# A nanobody against a bacterial nucleotidyl transferase domain

The target was a bacterial polymerase nucleotidyl transferase domain-containing protein.

Target sequence: MDKYKIISILRDNISFIKNKYGISKIGIFGSYSKNTQTDNSDIDLIIKFEKPIGLKYFELIDFLEEKLGKNVDVITEKGLEQIRIKSVSDSIRNEITYV

Starting nanobody, numbered sequentially along the chain: QVQLVESGGGLVQTGGSLRLSCAASGRTSGVEAIGWFRQAPGKEREFVSSINLIGDRTFYANSVKGRFTISRDNAKNTVYLQMNSLKAEDTAVYYCAASLFFSLRLTNQRKYDYWGQGTQVTVSS

This is the structural model for those sequences.
């Protein structure tokens, strides 16, 4: 599993995810985006929601983990803005590859 | 940002109970989860329990399942860890932490952006 395989899987499912969960965009960051991942690395995703989805959020994570075969962590654009240290948030933003 | 203050630690005998509190203040709007971690002397910090703030979904380390219960009080902006049937191996400094990530499991301490100062729990026989 590498960056390009993750992007391919996300692209194959993007219409389904957008329609069912109401996201406007999805990207990867972290170790998989930098190609520094190990077999135990979680896949870090950034997601922009068009509107709050409530408990469907857990459904979305289950779906993503099933398709990717790896643990998934999601940060929202709002969460990224709340990161205390600006250099950390800027680093994440520079790492993002949008699908 | 987010300030986290733990309280409720202390000395307790084996089989006893304690309730820890984690009071959150500041800009909490981006926080998606609160977790508890612990660190015994000479050991790495380890996951204890977490609660996702959407739907109050909870998770527990295997070593504490059935003995510890995490809960929250939205009116007081506080998360609790009820610790029952305490054992000597539960002796540690307990930290609460806040995460900006949504996940099914927030067991990785690197996913927590804000940390409290910790509260000592000592279990004696």
């Amino acid at each position: 599993m590498d960056k390009y395989k993750i992007i391919s899987i996300l692209r194959d499912n993007i219409s389904f995810i957008k329609n069912k969960y109401g996201i406007s965009k999805i990207g990867i960051f972290g170790s998989y985006s930098k190609n520094t991942q190990t077999d135990n690395s979680d896949i870090d995703l950034i997601i922009k929601f068009e509107k709050p989805i409530g408990l469907k959020y857990f459904e979305l994570i289950d779906f993503l983990e099933e398709k990717l075969g790896k643990n998934v962590d999601v940060i929202t654009e709002k969460g990224l803005e709340q990161i205390r240290i600006k250099s950390v948030s800027d680093s994440i933003r520079n790492e993002i590859t949008y699908v | 940002q987010v300030q986290l203050v733990e309280s409720g630690g202390g000395l307790v005998q084996t089989g006893g109970s304690l309730r820890l509190s984690c009071a959150a203040s500041g800009r909490t709007s981006g926080v998606e989860a609160i977790g508890w971690f612990r660190q015994a002397p000479g050991k790495e910090r380890e996951f204890v329990s977490s609660i996702n703030l959407i739907g109050d979904r909870t998770f527990y380390a295997n070593s504490v399942k059935g003995r510890f219960t995490i809960s929250r009080d939205n009116a007081k902006n506080t998360v609790y860890l009820q610790m029952n049937s305490l054992k000597a191996e539960d002796t540690a400094v307990y930290y609460c932490a806040a995460s900006l990530f949504f996940s099914l499991r927030l067991t990785n301490q690197r996913k927590y952006d804000y940390w409290g100062q910790g509260t000592q729990v000592t279990v004696s026989s």

All structures and binding effects described here were computed predictions, and none was measured.

## CDR2 and CDR3 across the binding face

The starting nanobody served as the template, the best design so far. The first candidate changed Arg57 to Leu, Leu104 to Tyr and Tyr114 to Gln, and was predicted to bind far more loosely. In the template, Arg57 of CDR2 lay against target Phe58. In CDR3, Leu104 covered target Phe58 and Ile61, while Tyr114 rested on target Arg84. The candidate had no reliable docked structure, and no single change could be blamed.

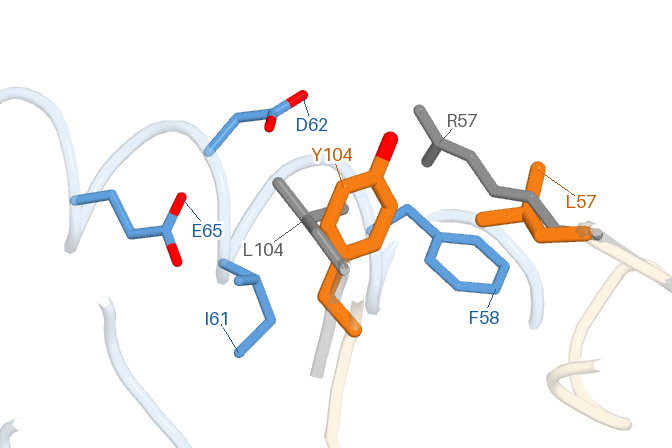
Leu104 to Tyr and Arg57 to Leu, overlaid on the template pose near target Phe58, Ile61, Asp62 and Glu65, with old side chains gray, new ones orange and target residues blue. These views use one predicted model apiece and draw its polar contacts as dashes; the description keeps to bonds found in a majority of the models.

With Gly55 changed to Arg, Leu100 to Ile and Arg105 to Tyr, the complex was expected to form much less readily. Gly55 had only grazed target Leu55, and Leu100 had leaned on target Gln82 and Ile83. Arg105 had made a salt bridge to target Glu65, which neutral tyrosine cannot reproduce. That may have contributed, but the placement of this candidate was too uncertain to tell.

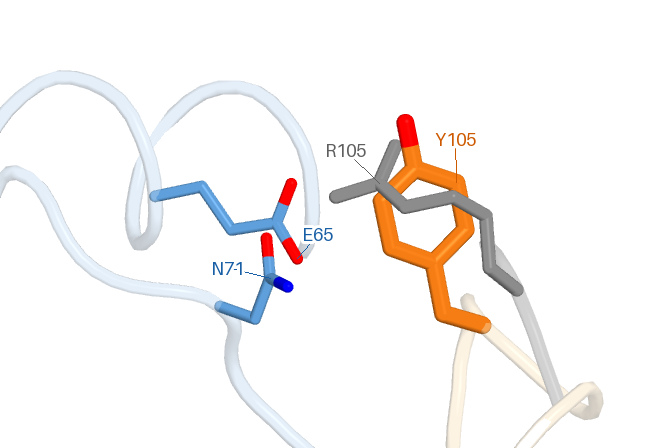
Arg105 to Tyr, overlaid on the template pose beside target Glu65 and Asn71.

## The rim and the polar contacts of CDR3

With Ser29 changed to Asp in CDR1, predicted binding fell sharply. The serine had made only glancing contact with target Gln82, yet the candidate could not be docked with confidence. So faint a contact did not explain the loss.

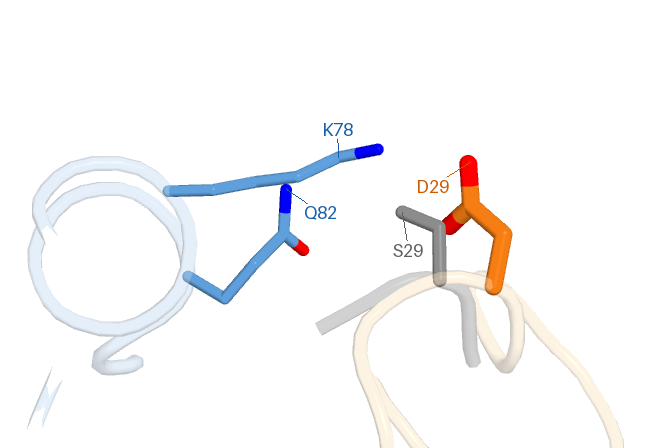
Ser29 to Asp, overlaid on the template pose near target Lys78 and Gln82.

Changing Arg105 to Leu gave a binder likely to be far looser than the template. Arginine had both paired with target Glu65 and hydrogen-bonded to target Asn71. A leucine side chain can do neither, and no dependable binding mode emerged. This isolated change suggested that the position needed a long, positive hydrogen-bond donor.

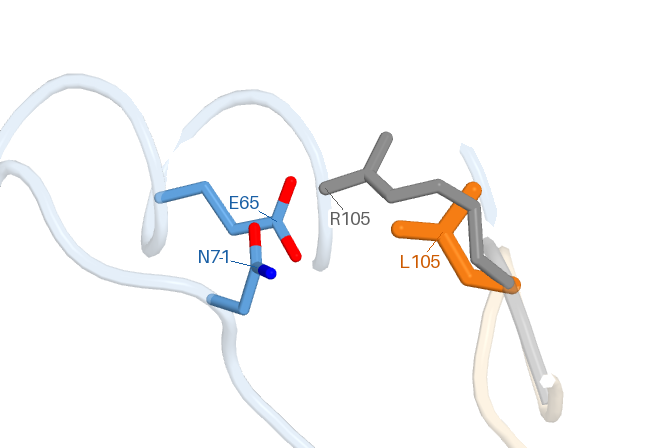
Arg105 to Leu, overlaid on the template pose beside target Glu65 and Asn71.

When Tyr114 became Ile, the complex was predicted to form far less readily. Besides lying against target Arg84, the tyrosine had hydrogen-bonded to the backbone of target Gln82 and Arg84. Isoleucine lacks both the flat ring and the hydroxyl, which may be why the model found no convincing arrangement.

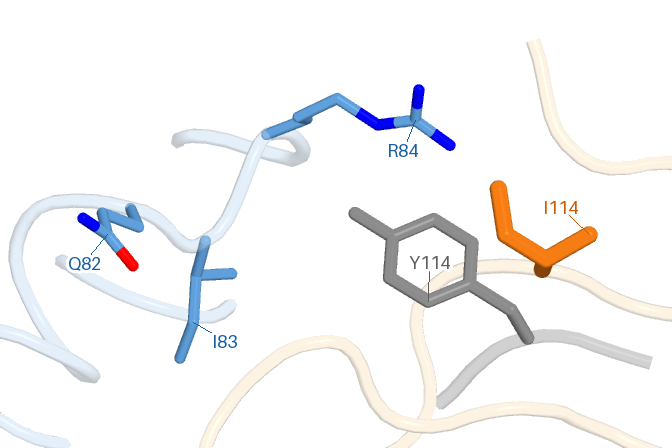
Tyr114 to Ile near target Gln82, Ile83 and Arg84.

With Ser103 changed to His, computed binding fell. The small CDR3 serine had sat against target Asp73, on a strand, and formed a hydrogen bond with it. Histidine can also donate such a bond, but its ring was probably too bulky to do so here. Its actual contacts remained unresolved.

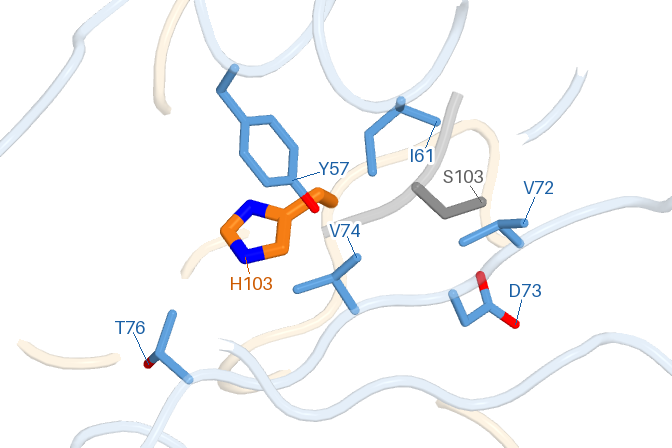
Ser103 to His, overlaid on the template pose near target Val72, Asp73 and Val74.

Replacing Gly55 with Ser was predicted to leave the binder much looser than the template, and the docking became unreliable. The glycine's slight touch on target Leu55 offered little explanation. Glycine permits backbone angles that other residues resist, so CDR2 may have needed it for shape.

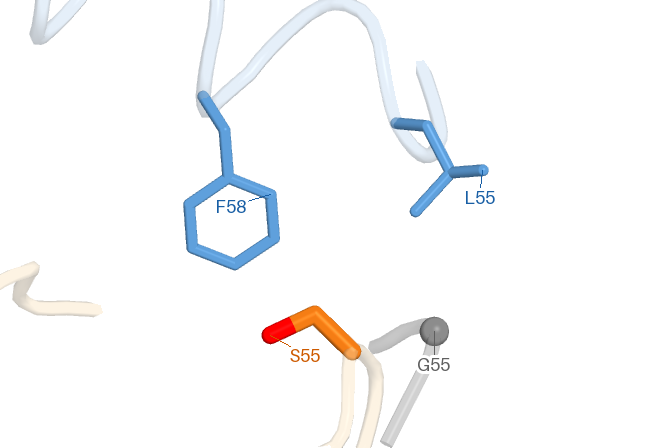
Gly55 to Ser near target Leu55 and Phe58.

After Gly30 was changed to Asp, the complex was expected to form less readily. This CDR1 glycine had merely brushed target Gln82, and the candidate had no trustworthy position on the target. Reduced loop flexibility was one possible cause, though the contacts did not settle it.

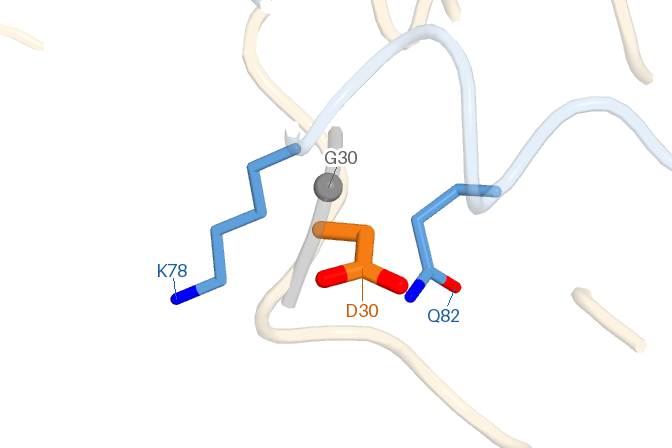
Gly30 to Asp, overlaid on the template pose near target Lys78 and Gln82.

## Binder Phe101 and its neighbours

With Phe101 changed to His, predicted binding dropped. The phenyl ring had nestled against target Phe29, Asp73 and Ile75, a largely nonpolar patch. Histidine is smaller and more polar, so it presumably covered that surface poorly, although no firm structure was available to show this.

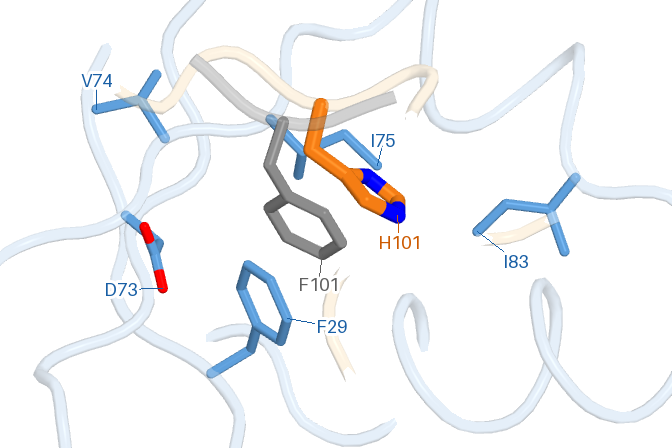
Phe101 to His, overlaid on the template pose near target Phe29, Asp73 and Ile75.

Changing Phe101 to Pro, Ser103 to Phe and Arg105 to Asn produced a binder likely to be far looser than the template. Together these took away the ring on target Phe29 and Ile75, the hydroxyl beside target Asp73 and the charge facing target Glu65. The complex could not be modelled reliably, and any of these losses might have mattered.

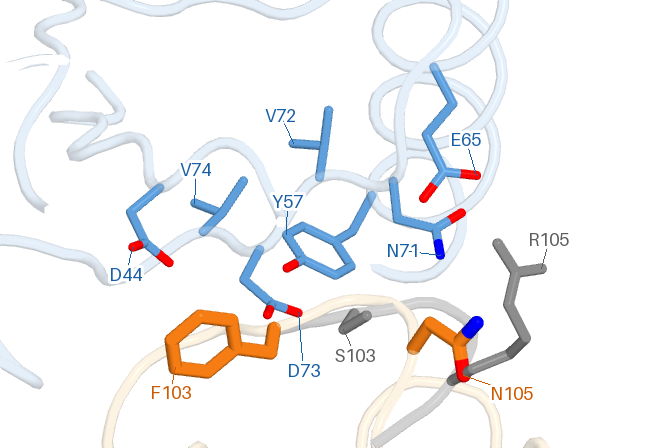
Arg105 to Asn and Ser103 to Phe, overlaid on the template pose near target Glu65, Asn71 and Asp73.

With Arg57 changed to Gln, Leu100 to Gly and Phe101 to Tyr, the complex was predicted to form much less readily. Glycine left no side chain to meet target Gln82 and Ile83, and glutamine shortened the residue facing target Phe58, whereas tyrosine preserved an aromatic ring. The docking was uncertain and the effects could not be separated. The starting design remained the template.

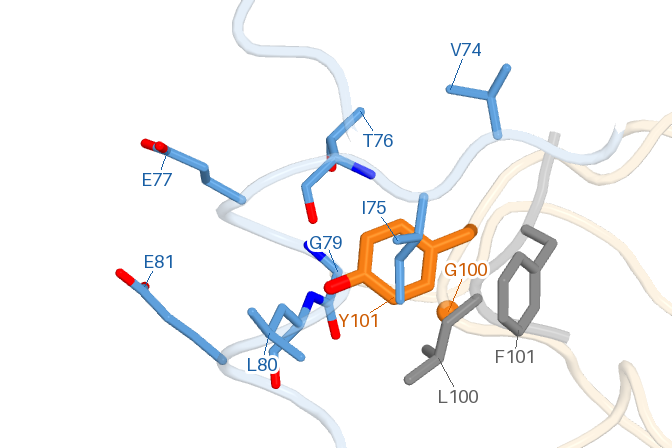
Phe101 to Tyr and Leu100 to Gly, overlaid on the template pose near target Val74, Ile75 and Gly79.

## The flank of CDR3 and the target's helical face

With Asp113 changed to Ser, predicted binding rose greatly. The aspartate had made no lasting contact with the target, and the serine only skimmed target Arg84. Elsewhere, binder Ser29 gained a backbone hydrogen bond with target Gln82 and Leu104 reached target Asp62, while Ser103 lost its close packing on target Asp73. The benefit therefore seemed indirect, perhaps arising from how CDR3 settled. This candidate became the template.

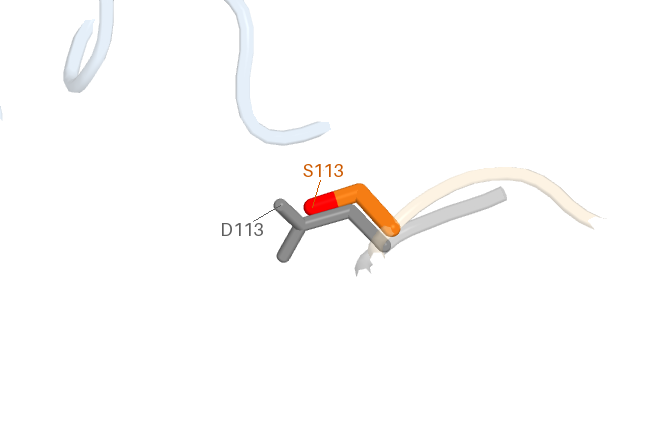
Asp113 to Ser, with no target residue near enough to be drawn.

Changing Phe102 to Val gave a binder likely on par with the template. Valine still met target Tyr57 and Ile61 and also reached target Phe58, though binder Ser29 lost its bond to target Gln82. The backbone hydrogen bond from position 102 to target Val74 survived. A smaller nonpolar side chain apparently sufficed, but the change was not carried forward.

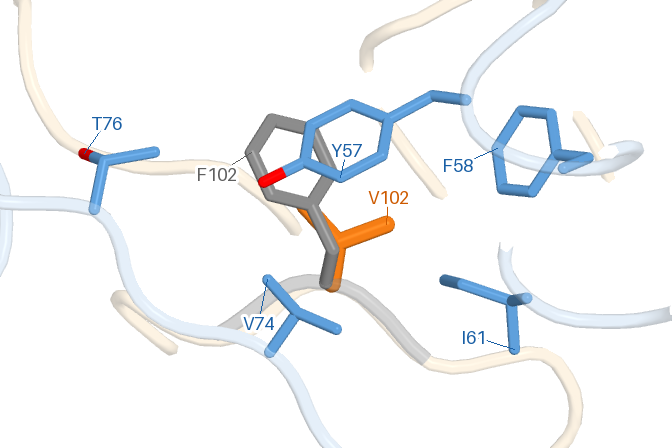
Phe102 to Val near target Tyr57, Phe58, Ile61 and Val74.

When Leu104 became Lys, the complex was expected to form more readily. Leucine had touched target Phe58, Ile61 and Asp62. Lysine gave up the first, stayed against the other two and added a salt bridge to target Asp62. Its hydrocarbon stem and charged tip appeared to suit a helix bearing nonpolar and acidic residues side by side. Binder Ser103 also regained its packing on target Asp73, and the backbone bond to target Gln82 passed from binder Ser29 to Gly30. The lysine joined Ser113 in the template.

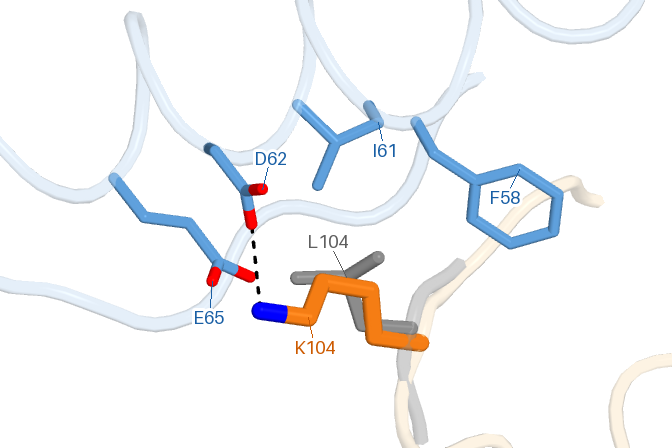
Leu104 to Lys near target Phe58, Ile61, Asp62 and Glu65.

With Ser29 changed to Arg, Gly55 to Ala and Phe102 to Tyr, computed binding fell steeply. Arg29 formed a backbone hydrogen bond with target Gln82, as Gly30 lost its own, but brought a positive charge close to target Lys78. Ala55 and binder Ile54 gained contact with target Phe58. Tyr102 kept target Tyr57 and the bond to Val74, yet let go of target Phe58 and Ile61. Repulsion, poorer packing and the loss of glycine were all plausible causes.

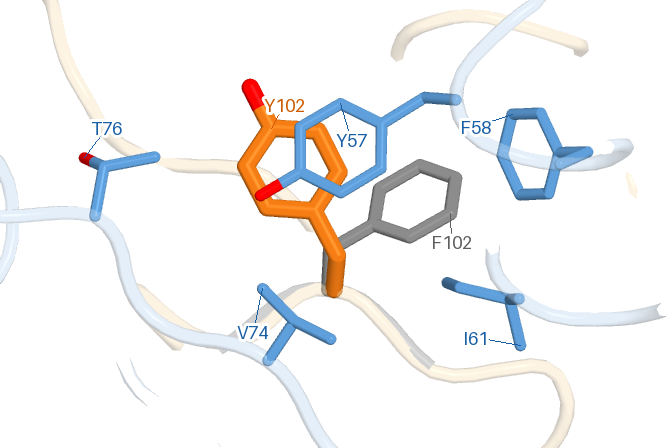
Phe102 to Tyr near target Tyr57, Phe58, Ile61 and Val74.

## From target Gln82 and Arg84 across to Phe58

Changing Ser29 to Asp, Leu100 to Phe and Phe101 to Tyr gave a binder predicted to be tighter than the template. Phe100 lay over target Gly79 and Gln82, where leucine had met Gln82 and Ile83. A ring can plausibly lie flat on the surface a glycine leaves open. Tyr101 retained target Phe29 and Ile75 but released Asp73, against which binder Lys111 now packed. Asp29 only grazed target Gln82, and binder Gly30 and Tyr114 lost their hydrogen bonds to that residue.

All three changes entered the template, with none individually credited. Asp29 had fared badly alone, and Tyr101 in another combination, so their effects seemed to depend on the surrounding sequence.

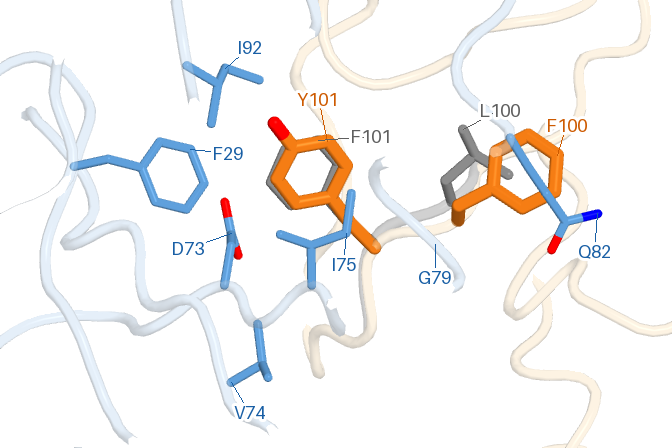
Phe101 to Tyr and Leu100 to Phe near target Phe29, Ile75, Gly79 and Gln82.

With Asn52 changed to Arg, Phe100 to Leu and Tyr114 to Arg, the complex was predicted to form far less readily. Arg52 contacted target Phe58 as asparagine had, and Leu100 kept target Gly79 and Gln82 while adding Ile83. Arg114 still lay against target Arg84, but now set two positive charges together. That repulsion was the most visible suspect, although it was not tested alone. Binder Lys111 also lost its packing on target Asp73.

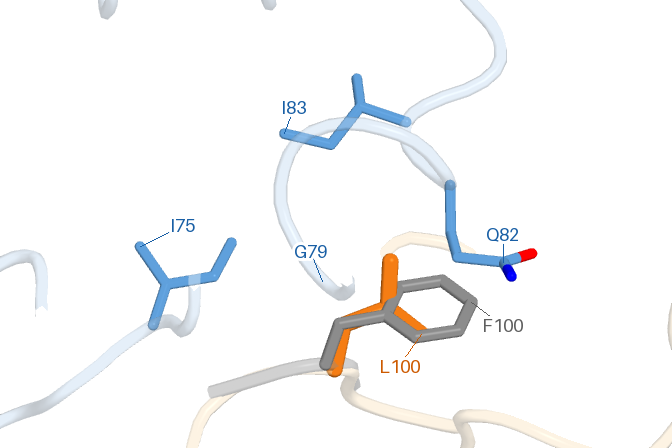
Phe100 to Leu near target Ile75, Gly79, Gln82 and Ile83.

With Ser113 changed to Val, predicted binding stayed about level. Serine had hardly reached target Ile83 and Arg84, whereas valine settled against target Ile85. Binder Ile54 and Phe100 picked up target Tyr57 and Ile83, respectively. However, Tyr114 came off target Arg84, and binder Arg27 drew near that like charge. The gains and losses seemed to cancel, and the template kept its serine.

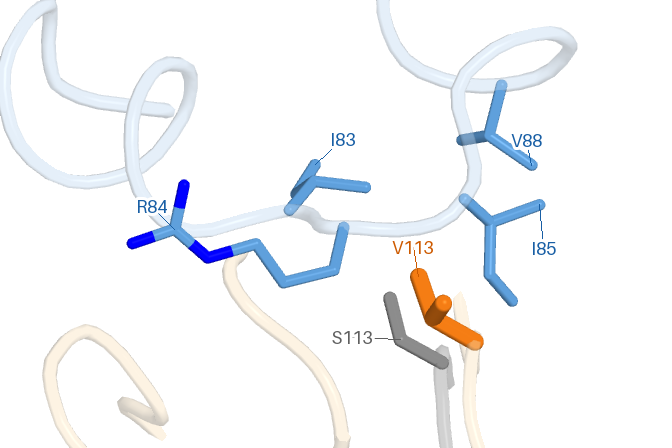
Ser113 to Val near target Ile83, Arg84, Ile85 and Val88.

Changing Arg57 to Trp left the binder likely looser than the template. Tryptophan rested on target Phe58 just as arginine had, so the larger ring found no new partner. Meanwhile, binder Lys104 lost a salt bridge that it made to target Glu65 in the template. That indirect loss may have accounted for the decline, and the arginine stayed.

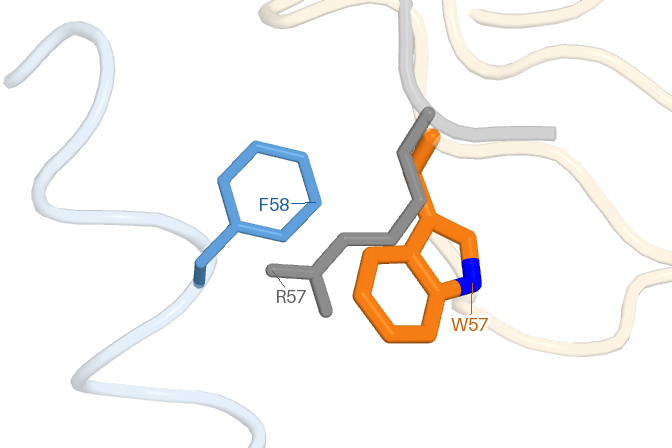
Arg57 to Trp beside target Phe58.

## What this surface asks of a binder

The best design carried Ser29 to Asp, Leu100 to Phe, Phe101 to Tyr, Leu104 to Lys and Asp113 to Ser. Its interface was modelled with confidence, and it was predicted to bind far better than the starting nanobody.

Final sequence: QVQLVESGGGLVQTGGSLRLSCAASGRTDGVEAIGWFRQAPGKEREFVSSINLIGDRTFYANSVKGRFTISRDNAKNTVYLQMNSLKAEDTAVYYCAASFYFSKRLTNQRKYSYWGQGTQVTVSS

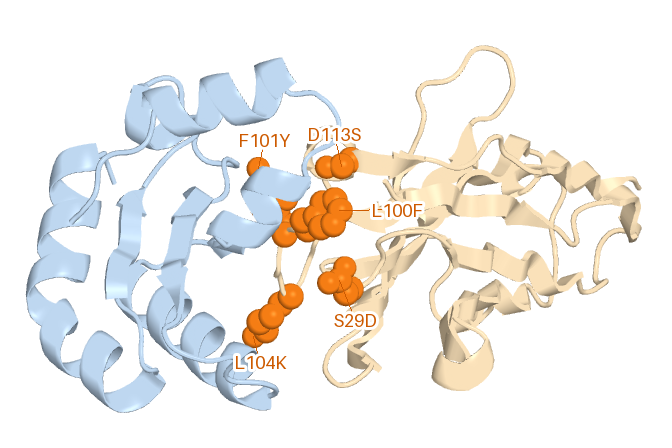
The whole final complex, with the target pale blue, the binder pale orange and side chains that differ from the start shown as orange spheres.

The predictions favored an interface carried by CDR3, with a nonpolar center. Binder position 100 accepted a ring over target Gly79 and Gln82, and position 101 suited Phe or Tyr against target Phe29 and Ile75. Position 102 took Phe or Val against target Tyr57, Phe58 and Ile61, with its backbone bonded to target Val74.

Around that center, the models favored positive side chains facing acids: binder Lys104 with target Asp62 and Glu65, and Arg105 with target Glu65 and Asn71. Binder Lys111, never varied, paired with target Asp44 and Asp73. Small Ser103 suited target Asp73, and Tyr114 suited target Arg84. At position 113, neutral Ser or Val was preferred to Asp, and Ser brought the largest predicted gain despite making almost no contact.

The predictions argued against removing the charge at binder position 105, placing histidine at 101 or 103, or replacing Gly30, Gly55, Arg57 or Tyr114 with the residues tried. Positive charges near target Lys78 or Arg84 also looked best avoided, though that evidence came mainly from combined changes.